The target was the mitochondrial branched-chain-amino-acid aminotransferase 1 (BCAT1) of Arabidopsis thaliana, with the sequence: KIWGFRMHGTKAAASVVEEHVSGAEREDEEYADVDWDNLGFSLVRTDFMFATKSCRDGNFEQGYLSRYGNIELNPAAGILNYGQGLIEGMKAYRGEDGRVLLFRPELNAMRMKIGAERMCMHSPSVHQFIEGVKQTVLANRRWVPPPGKGSLYLRPLLFGSGASLGVAAASEYTFLVFGSPVQNYFKEGTAALNLYVEEVIPRAYLGGTGGVKAISNYGPVLEVMRRAKSRGFSDVLYLDADTGKNIEEVSAANIFLVKGNTIVTPATSGTILGGITRKSIIEIALDLGYKVEERSVPVEELKEAEEVFCTGTAAGVASVGSITFKNTRTEYKVGDGIVTQQLRSILVGIQTGSIQDTKDWVLQIA

The starting nanobody, numbered sequentially along its chain, was: EVQLLESGGGEVQPGGSLRLSCAASGFTFSHHDINWYRQAPGKQREWVSTITSGGSFHYAESVEGRFTISRDNAKNTLYLQMSSLRAEDTAVYYCAAGYERWQVDHWGQGTLVTVKP

All structures and binding outcomes described here were computed rather than measured.

The first step made the mutation D33->E in the binder's CDR1, where the aspartate formed a salt bridge with target K279. It was predicted to be strongly deleterious, and the starting design remained the running best. The variant could not be placed reliably on the target. Since glutamate preserves the charge, its extra methylene probably pushed the carboxylate out of position.

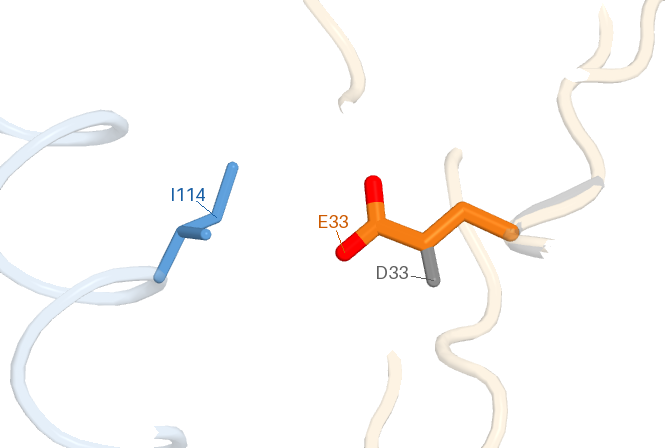
D33->E near target I114, with the old binder laid onto the new pose, the old side chain in gray, the new one in orange and the target in blue. Only one of the repeated predictions is pictured each time, with dashes for its possible hydrogen bonds; the discussion ignores those that don't recur across predictions.

In CDR2, S56->A removed a hydroxyl from a serine that lay against target E283 and hydrogen-bonded to its backbone, as well as to D287 and K359. This was predicted to diminish binding sharply and was not kept. No dependable pose emerged, suggesting that the serine's polar network helped anchor the loop.

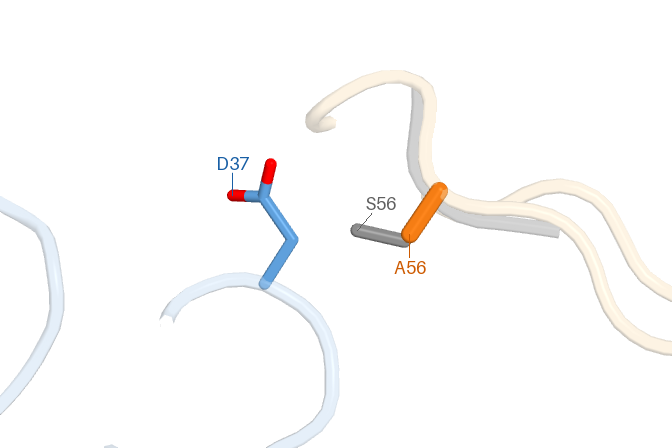
S56->A near target D37, with the old binder superposed on the new pose.

The mutation S53->A altered another CDR2 serine, which hydrogen-bonded to target R104. The change was computed to be highly unfavorable and was dropped. The binder's placement became uncertain, plausibly because a methyl group cannot accept a hydrogen bond from arginine.

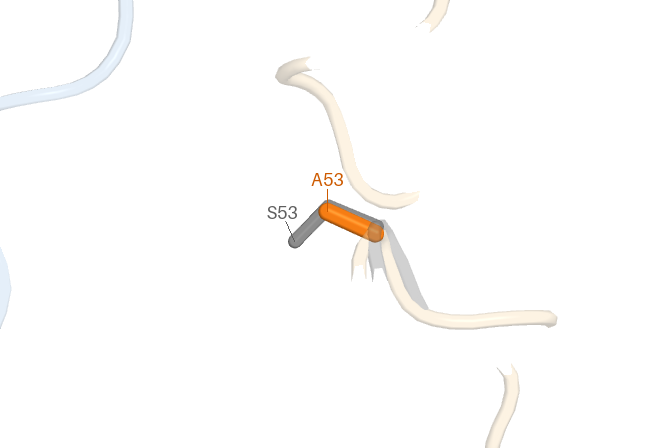
S53->A, with the old binder overlaid on the new pose.

Next, H58->F replaced a CDR2 histidine that rested on L286 in a target helix. It was predicted to be very harmful, and histidine stayed. There was no trustworthy pose from which to read a cause, although the larger, rigid phenyl ring may have fitted poorly beside the helix.

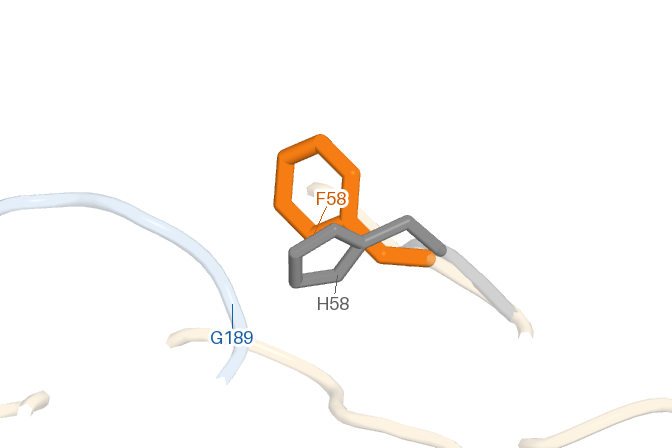
H58->F near target G189, with the old binder laid onto the new pose.

With D33->S, the binder's salt-bridge partner for target K279 became a small, uncharged residue. Predicted binding was greatly diminished, so the starting design was again retained. The complex had no well-defined arrangement. Together with the glutamate variant, this implied that the position needed both a negative charge and the short reach of aspartate.

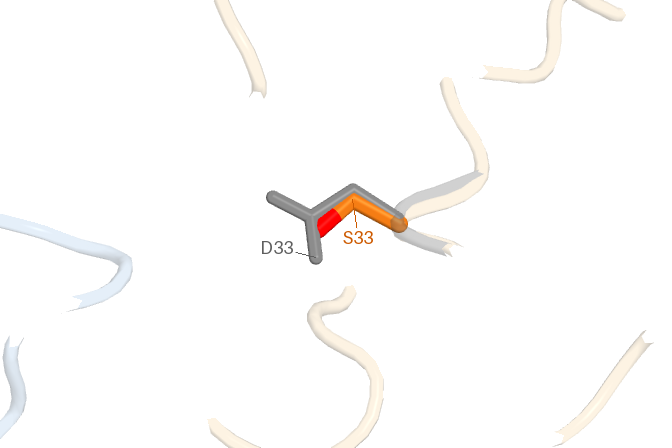
D33->S, with the old binder superposed on the new pose.

The mutation T52->Y changed a CDR2 threonine that touched and hydrogen-bonded to target E283. It was predicted to be beneficial, and the variant became the running best. The tyrosine ring lay across I282, E283 and L286 of the target helix, while its hydroxyl reached E294 on a strand. The backbones of binder G54, G55 and S56 also gained hydrogen bonds to target E283, although CDR3 residues W102 and Q103 lost contact with target S269 and I114, respectively. Covering the helix's nonpolar face and seating CDR2 more closely probably outweighed those losses.

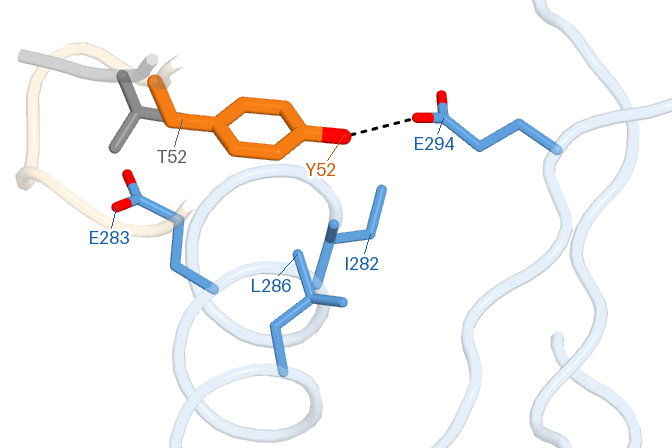
T52->Y with target I282, E283, L286 and E294.

On the design carrying Y52, R101->A truncated a CDR3 arginine that formed a salt bridge with target E294. The result was computed to be strongly unfavorable, and arginine was kept. No reliable pose was found. The salt bridge need not have been the cause, because the arginine might also have supported the loop's shape or offset nearby negative charge.

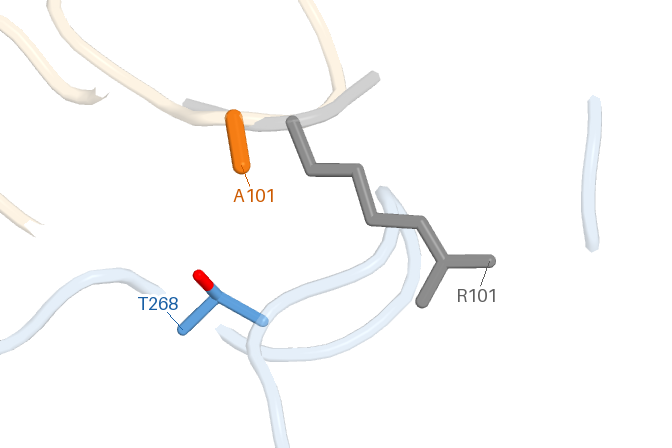
R101->A near target T268, with the old binder overlaid on the new pose.

Also in CDR3, Y99->H replaced a tyrosine nestled among target L107, M110, R111, I114, G274 and K279. Its hydroxyl bonded to the backbone of G274, and its own backbone to K279. The mutation was predicted to be severely deleterious and was discarded. The binder no longer had a clear placement, probably because the smaller, more polar imidazole could not fill this largely hydrophobic site.

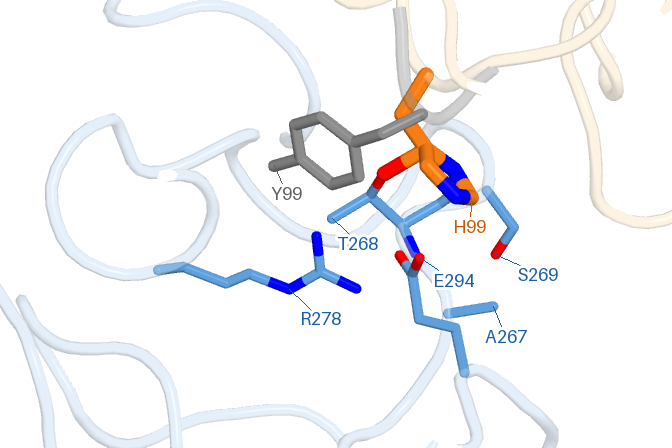
Y99->H with target A267, T268, S269, R278 and E294, the old binder being laid onto the new pose.

The following step combined H31->Y and H32->E in CDR1, where both histidines touched target M110 and H31 also touched E106. The pair was predicted to be neutral and was not carried forward. Each new side chain kept its predecessor's partners, while binder H58 lost its packing and hydrogen bond with target V292. This patch appeared tolerant of different chemistry, though opposing effects of the two mutations could not be excluded.

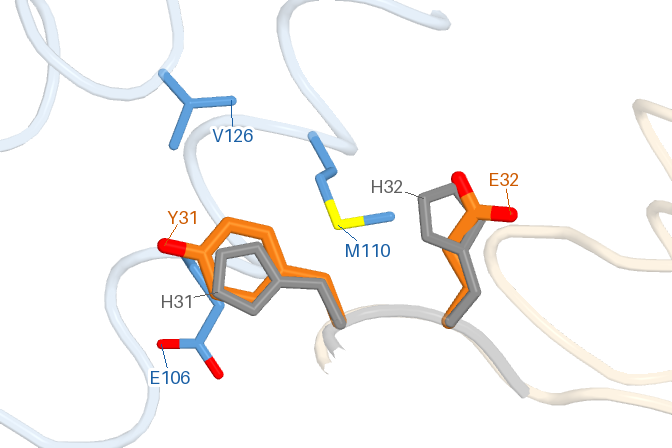
H31->Y and H32->E with target E106, M110 and V126.

F57->L and Y99->W were then made together, changing a CDR2 residue that only grazed target L286 and the CDR3 tyrosine seated between the L107–I114 helix and G274. They were predicted to be harmless but offered no gain, so the running best stood. L57 remained peripheral, while W99 preserved the tyrosine's contacts and hydrogen bonds and added target I276. Binder R101 exchanged its salt bridge to target E294 for packing and a bond to that residue's backbone, and binder W102 lost its hold on E294. Tryptophan probably served because, like tyrosine, it combines a large aromatic surface with a hydrogen-bond donor.

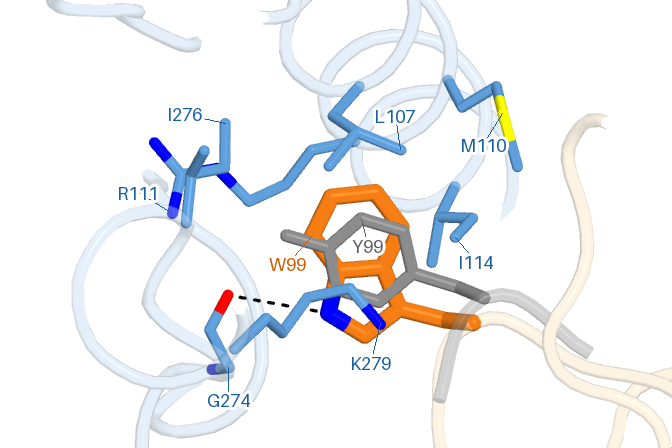
Y99->W with target L107, M110, R111, I114, G274, I276 and K279.

G55->H added a side chain to a CDR2 glycine whose backbone bonded to target E283. Predicted binding was essentially unchanged, and glycine was retained. The histidine merely brushed E283. Binder Y52 lost its contacts with target I282 and E294, and S56 its bond to the E283 backbone, whereas W102 and Q103 gained packing on target T268 and I114. Gains in CDR3 may thus have balanced a looser CDR2.

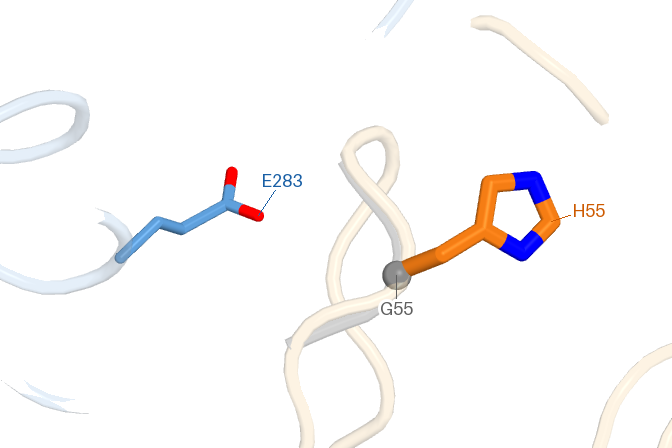
G55->H beside target E283.

Another step paired H32->Y, at the CDR1 contact with target M110, with E100->D in CDR3. The glutamate had touched and hydrogen-bonded to target T268 and formed a salt bridge with R278, but it also lay near the negatively charged E294. The combination was predicted to be slightly helpful and became the running best. Y32 still rested on M110, while D100 made only glancing contact with target T268, G274 and K279. Elsewhere, binder E61 gained a salt bridge to target K291, W102 and Q103 regained target S269 and I114, and R101 lost its salt bridge to E294. The shorter acid may have eased charge repulsion, but neither mutation could be credited alone.

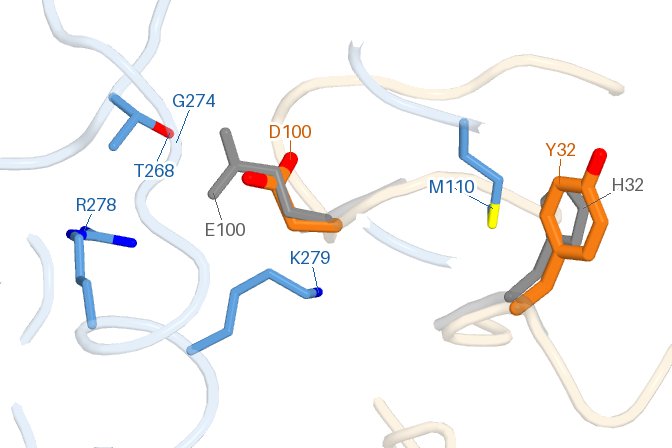
E100->D and H32->Y with target M110, T268, G274, R278 and K279.

In this background, H58->L replaced a CDR2 histidine that now lay against target L286 and V292 and bonded to the V292 backbone. The effect was predicted to be neutral, and the mutation was not adopted. Leucine only skimmed target L286, V292 and E294, and the links from binder E61 to K291 and from W102 to E294 disappeared. The histidine's hydrogen bond therefore seemed dispensable, which pointed to size or shape as the earlier difficulty with phenylalanine.

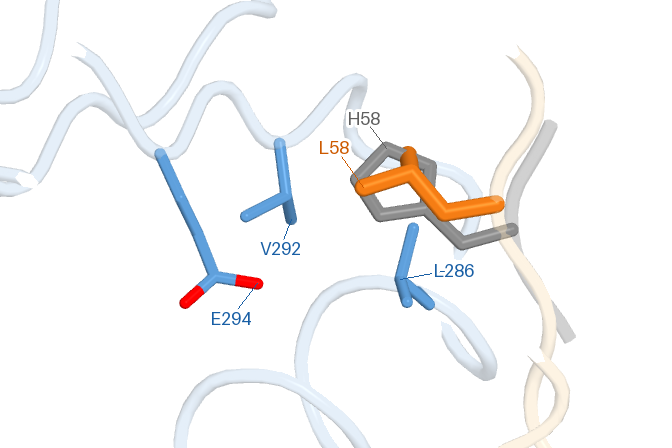
H58->L with target L286, V292 and E294.

H58->N exchanged the same histidine, with its contacts to target L286 and V292, for a small amide. This was predicted to boost binding, and the variant became the running best. Asparagine kept the packing on L286 and the bond to the V292 backbone, although binder E61 and W102 again lost their links to target K291 and E294. A compact donor may have reached the strand with less crowding, but the contacts alone did not explain the gain.

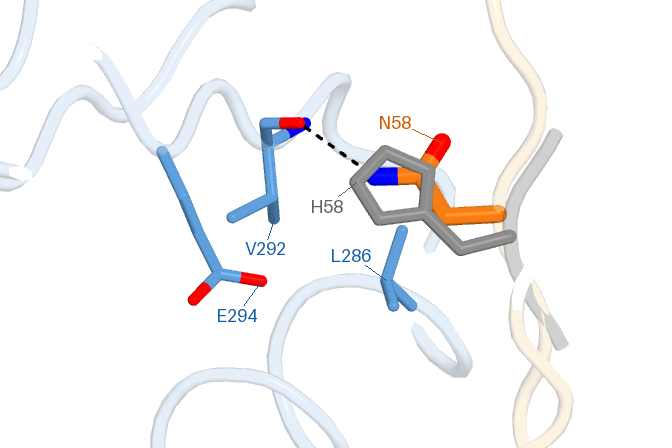
H58->N with target L286, V292 and E294.

The best design overall carried H32->Y, T52->Y, H58->N and E100->D. It had a confidently modelled interface and was computed to be far more favorable than the start.

Its sequence was: EVQLLESGGGEVQPGGSLRLSCAASGFTFSHYDINWYRQAPGKQREWVSTIYSGGSFNYAESVEGRFTISRDNAKNTLYLQMSSLRAEDTAVYYCAAGYDRWQVDHWGQGTLVTVKP

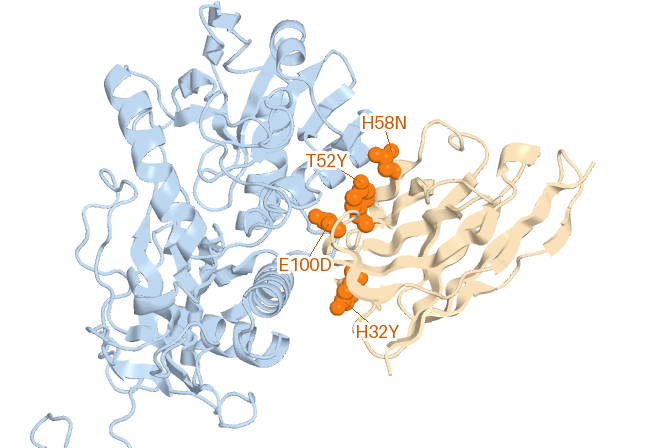
The whole final complex, with the target in pale blue, the binder in pale orange and the side chains that differ from the start as orange spheres.

Taken together, the predictions favored a binder that set large aromatic residues against two target helices and surrounded them with short polar side chains. Binder position 99 needed a large ring able to donate a hydrogen bond, either tyrosine or apparently tryptophan, to fill the site between the target's L107–I114 helix and G274. At position 52, tyrosine was preferred to threonine for covering target I282, E283 and L286. The binder's polar anchors were D33 opposite target K279, S53 opposite R104, and S56 among E283, D287 and K359. Asparagine was the best residue tried at position 58, beside the target V292 backbone. Binder R101 was also worth keeping, even though its salt bridge could be lost without evident cost.

Binder positions 31, 32, 55, 57 and 100 accepted the substitutions tried, with a slight predicted preference for Y32 and D100 together. The changes to avoid were lengthening or neutralizing D33, removing the hydroxyl of S53 or S56, placing phenylalanine at 58, shrinking the ring at 99 and truncating R101.